# A nanobody against a Planctomycetia MoaD/ThiS protein

The target is a MoaD/ThiS family protein from Planctomycetia, a relative of the small, ubiquitin-like sulfur carriers. The site is an exposed face of its β-sheet and the adjoining C-terminal tail.

Target sequence: MAGPEVPDPATAGNEPRPPRVHVELFGVPRLRAGASRLAVEAADIGEALRALSRACPALLGSVLSSEGSLRPAYTLNINGQRFATDPSTPLRDGDSLIVLAVDVGG

Starting nanobody: QVQLQESGGGLVEAGGSLRLSCLGSGLVSILILMGWFRQAPGKEREFVASIARRSGITNYADSVKGRFTISRDNAKNTVYLQMSSLKPEDTAVYYCAGISSSNNPVWGQGTQVTVSS

Numbering runs sequentially along each chain, not by an antibody scheme. All structures and binding effects here come from computation, not measurement.

Initially, the binder's framework and CDR3 cover the target's sheet around F83 and L100, while CDR1 and CDR2 meet its tail at A101, V102 and D103. Each mutant is compared with the parent, meaning the best design so far.

## CDR3 and CDR1

The first change is P105→S, replacing a CDR3 proline that rests on target F83. Binding-wise, the mutant is predicted to be improved, and it becomes the parent. Serine only grazes F83, so contacts don't explain the gain; dropping proline may relax the backbone.

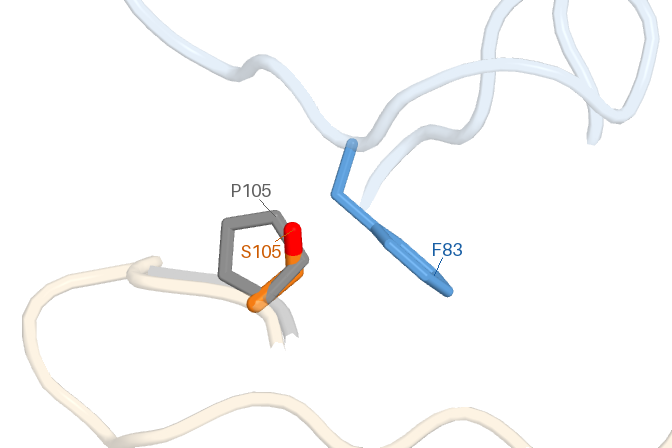
P105→S beside target F83, with the old side chain gray, the new one orange and target residues blue. The close-ups each come from a single predicted structure, whose polar contacts are dashed; only those that persist from model to model count as bonds in the text.

Next come L31→F and I32→L in CDR1. L31 only brushes target D103, while I32 lies against target V102 and D103 and shares a backbone hydrogen bond with D103. This interface is predicted to bind far worse. The new residues keep those contacts, but binder R45 loses its hydrogen bonds to the backbone of target G80 and Q81. The binder may sit differently, though neither change can be singled out.

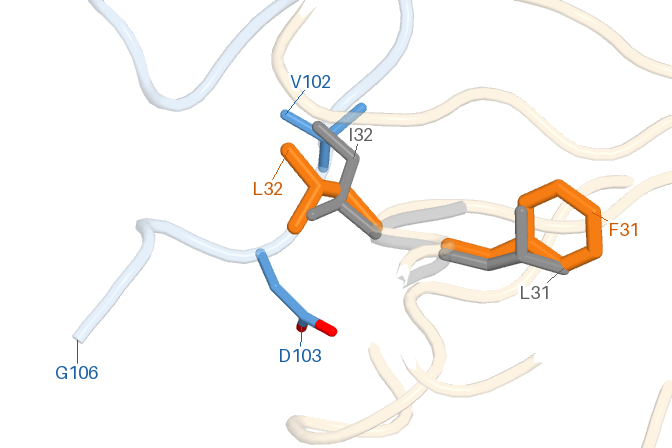
L31→F and I32→L near target V102, D103 and G106.

I32→Y alters that same contact with target V102 and D103 on its own. It makes the nanobody a much poorer binder in the model. Tyrosine touches V102 but loses D103, backbone bond included. Binder L33 also leaves target F83, and R45 again loses its bonds. The rigid ring is probably too bulky here.

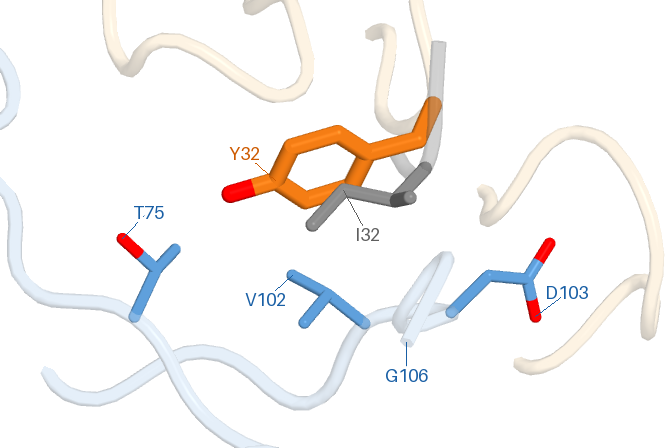
I32→Y with target T75, V102, D103 and G106.

Consider N103→H, at a CDR3 asparagine that hydrogen-bonds to target T75. It tends to leave predicted binding alone, so the parent stays. Histidine trades the bond for contact with target T85, suggesting the bond is dispensable or the exchange is even.

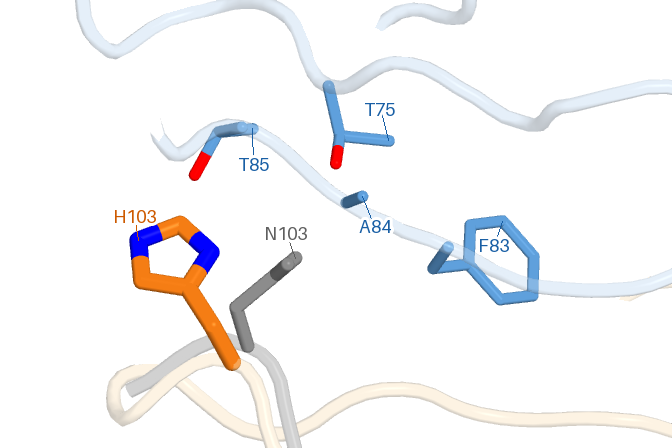
N103→H among target T75, F83, A84 and T85.

I99→L and S102→G come together in CDR3. I99 sits against target T75 and F83, while S102 has no lasting partner. Incorporating the pair is expected to boost affinity, and both are carried forward. Leucine covers the same residues, glycine stays free, and binder R45 adds a bond from its own backbone to target Q81, though binder L33 leaves target L100. Leucine's branch, one carbon further out, may fit better, but this mutant cannot separate the changes.

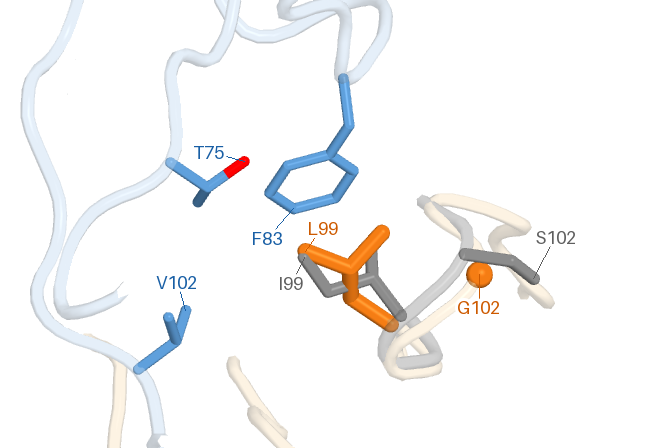
I99→L and S102→G with target T75, F83 and V102.

## CDR2 and the target's tail

S55→I and I57→S swap polar and hydrophobic character within CDR2. S55 hydrogen-bonds to target D103 through both backbone and hydroxyl, and I57 leans on target A101. Modelled binding is impaired. I55 keeps only the backbone bond, and S57 scarcely reaches A101. Either loss could be responsible.

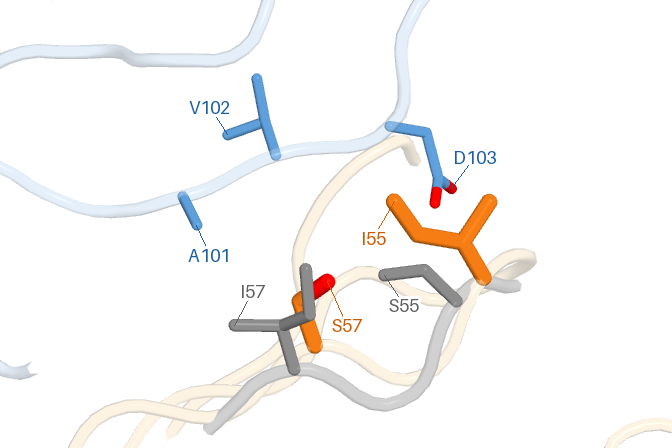
S55→I and I57→S along target A101, V102 and D103.

Now take R54→K with I57→M. R54 lies against target D103 and bonds to it through the backbone, while I57 covers target A101. The computed interface binds far worse. Both replacements keep those contacts, and although binder R45 loses its newest bond to target Q81, the size of the drop is unexplained.

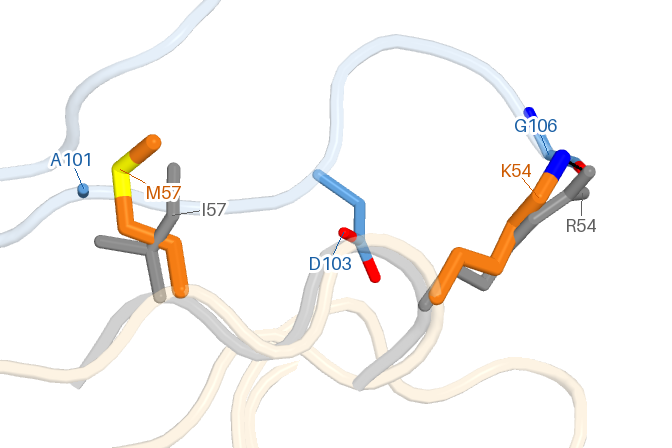
R54→K and I57→M near target A101, D103 and G106.

R53→G removes a side chain from a residue whose only contact is a backbone bond to target D103. The result is a poorer predicted binder than the parent. That bond survives, while binder R45 again loses its backbone's bond to target Q81. Glycine may make the loop too flexible.

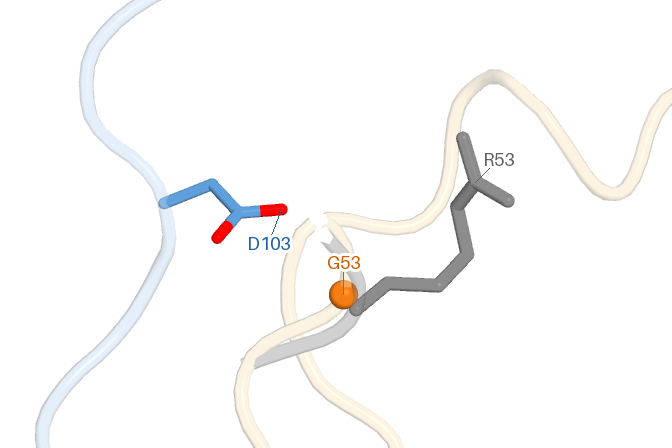
R53→G beside target D103.

Consider I57→L with the reversion L99→I, at the residues covering target A101 and target T75 and F83, respectively. Together they worsen predicted binding sharply. L57 hardly meets A101, I99 keeps only F83, and binder R45 loses its bonds to target Q81. Both changes merely rearrange the same atoms, so shape appears to matter at one or both positions.

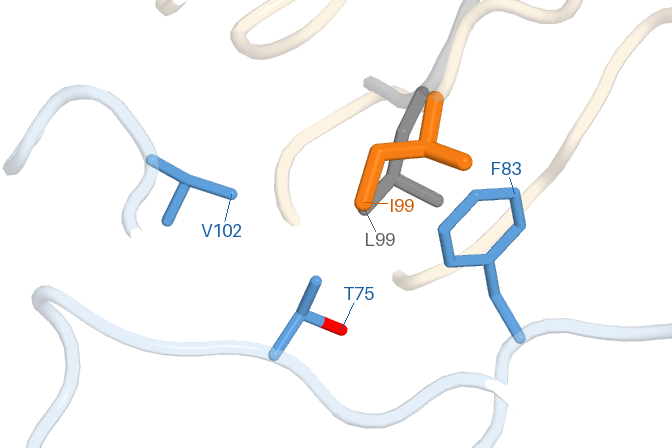
L99→I with target T75, F83 and V102.

L31→G and A52→H alter a leucine that skims target D103 and an alanine tucked against target V102. Incorporating them is expected to reduce affinity severely. No reliable bound arrangement emerges, so there are no new contacts to interpret. Histidine could crowd V102, or glycine could loosen CDR1.

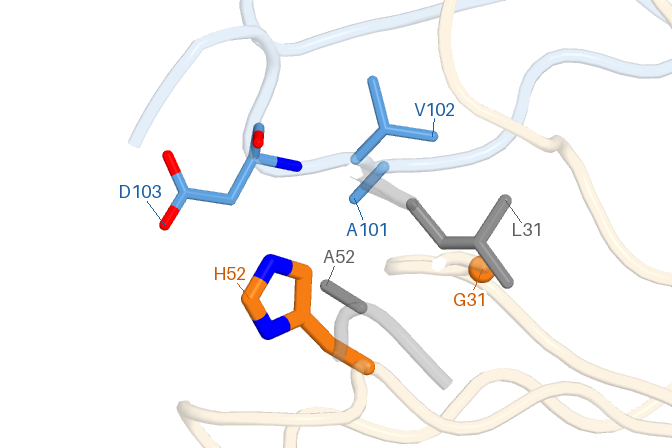
L31→G and A52→H near target A101, V102 and D103.

## Around target V102 and F83

I32→V trims the CDR1 residue lying against target V102 and D103. Predicted binding is essentially unchanged, and the parent is kept. Valine preserves both contacts and the backbone bond, so isoleucine's extra carbon seems unnecessary.

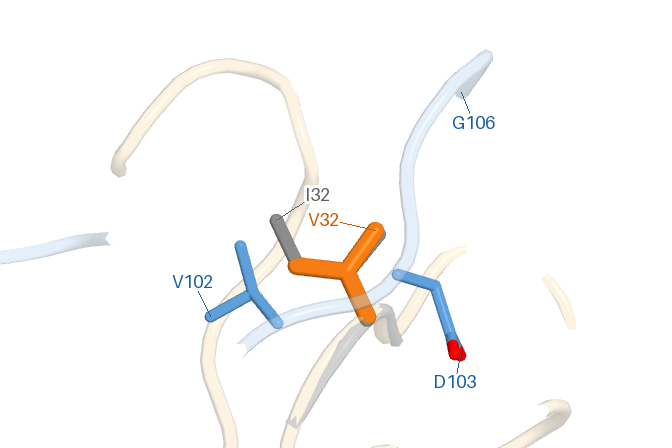
I32→V near target V102, D103 and G106.

I32→K puts a charge on that same contact with target V102 and D103. The modelled interface binds about as well as before, so isoleucine stays. Lysine keeps the contacts and backbone bond without forming a salt bridge to D103. Its flexible hydrocarbon stem can presumably stand in for isoleucine where tyrosine's ring cannot.

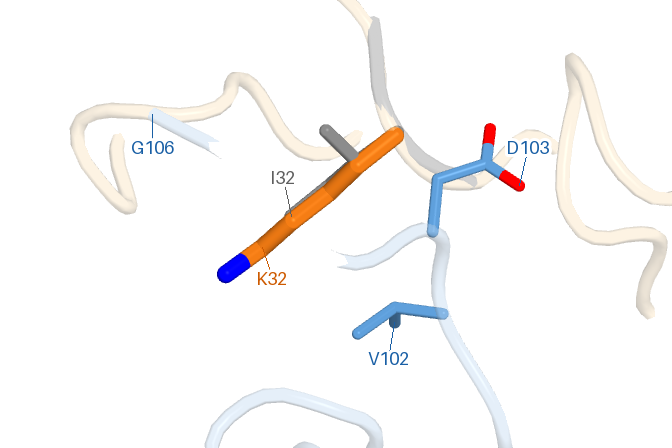
I32→K near target V102, D103 and G106.

A52→G removes the methyl group touching target V102. This makes the nanobody a far poorer predicted binder. Glycine loses V102 and only grazes target D103, while binder I57 and N59 both let go of target A101. The methyl probably fills a small space and steadies CDR2 along the tail.

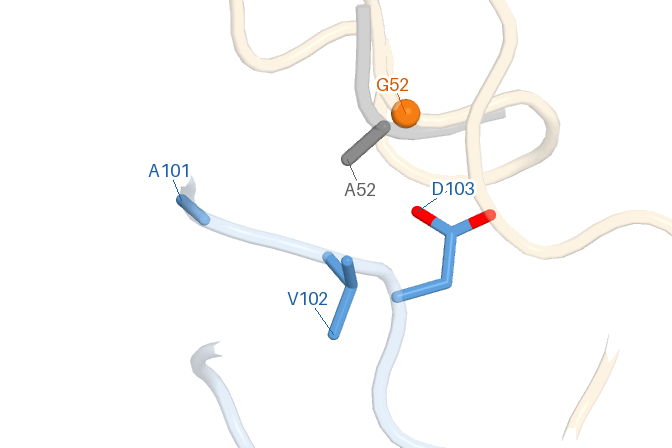
A52→G with target A101, V102 and D103.

Consider N103→L with S105→I. In the current parent, N103 only skirts target T75 and F83 through T85, and S105 rests on F83. The pair worsens computed binding greatly. The binder docks differently, with L103 on target F26 and I98, and I105 on target F83 and L100. Added hydrophobic surface may draw CDR3 onto the patch that binder F47 normally covers.

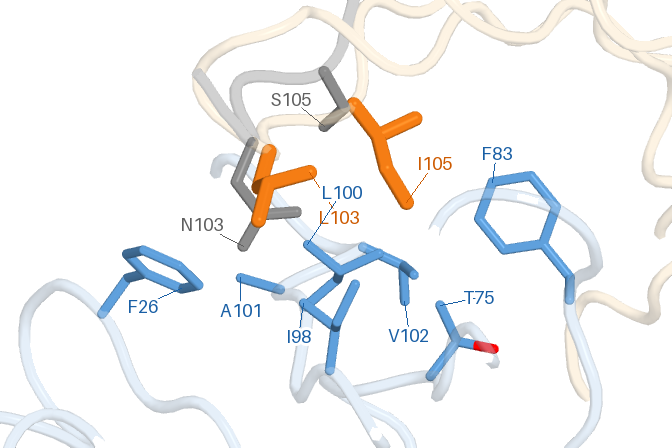
N103→L and S105→I, with the old binder overlaid on the new pose, near target F26, F83, I98 and L100.

L99→T places a smaller, polar residue where leucine spans target T75 and F83. Incorporating it is predicted to reduce affinity. Threonine reaches only F83, and binder I32 loses target D103, including the backbone bond. Like isoleucine, threonine branches close to the backbone, which may suit this spot less well.

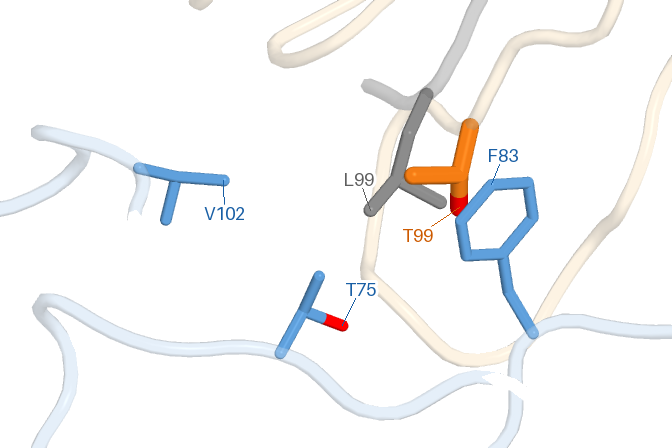
L99→T with target T75, F83 and V102.

G102→S restores the original serine at a position with no persistent target contact. Binding-wise, the prediction is about the same, and glycine stays. Serine finds no partner either, which points to I99→L as the source of the earlier pair's gain.

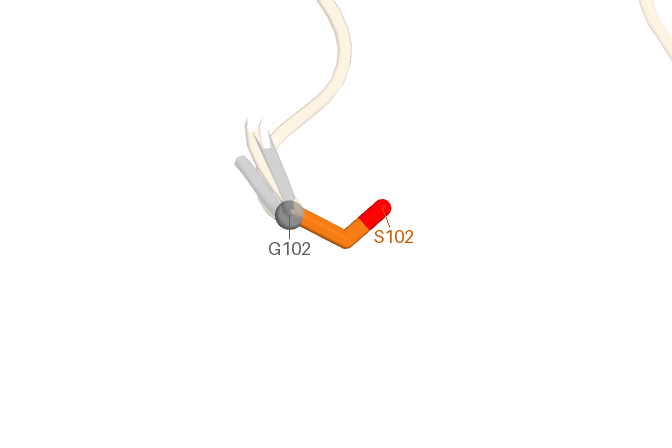
G102→S, with no target residue near enough to draw.

I57→Y enlarges the CDR2 residue resting on target A101. This interface is predicted to bind far worse. Tyrosine keeps A101 and adds a hydrogen bond to the backbone of target V28, but binder N59 loses its bond to A101 and binder R45 its bonds to target Q81. Accommodating the ring probably shifts the binder, costing more than the new bond returns.

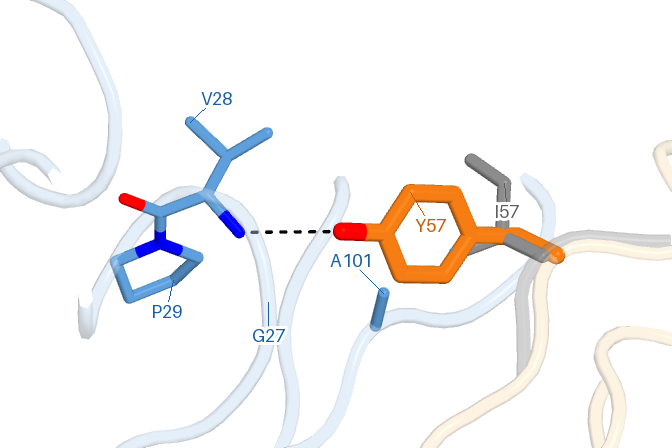
I57→Y among target G27, V28, P29 and A101.

## The whole interface

The best design carries P105→S, I99→L and S102→G. Its predicted binding is far better than the starting nanobody's, and its interface is modelled with confidence.

Final nanobody: QVQLQESGGGLVEAGGSLRLSCLGSGLVSILILMGWFRQAPGKEREFVASIARRSGITNYADSVKGRFTISRDNAKNTVYLQMSSLKPEDTAVYYCAGLSSGNNSVWGQGTQVTVSS

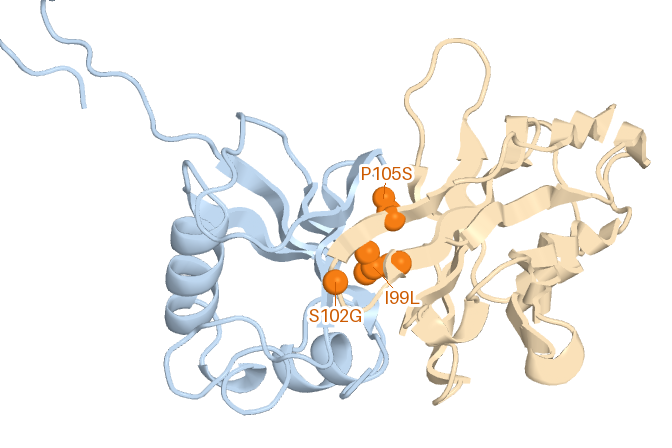
The final complex, with the target pale blue, the binder pale orange and side chains that differ from the start as orange spheres.

On the target's sheet, the predictions favor hydrophobic cover. Binder L33, F37, L99 and W107 surround target F83, with leucine the best residue tried at 99 and serine preferred to proline at 105. Binder F47 covers target F26, I98 and L100, binder R45 bonds to target G80 and Q81, and binder D62 forms a salt bridge with target R30. Those framework residues are never varied, so their importance is inferred from the structure.

Along the tail, the predictions favor backbone hydrogen bonds and closely fitting side chains. Target D103 bonds to the backbone of binder residues 32 and 53 through 55, and to the S55 hydroxyl. Binder A52 suits target V102 and binder I57 suits target A101; every mutant altering either fares worse, though most carry a second change. Binder position 32 accepts isoleucine, valine or lysine, position 102 glycine or serine, and position 103 asparagine or histidine.

The models argue against tyrosine at binder positions 32 and 57, glycine at 52 and 53, threonine at 99, and paired hydrophobic replacements at 103 and 105.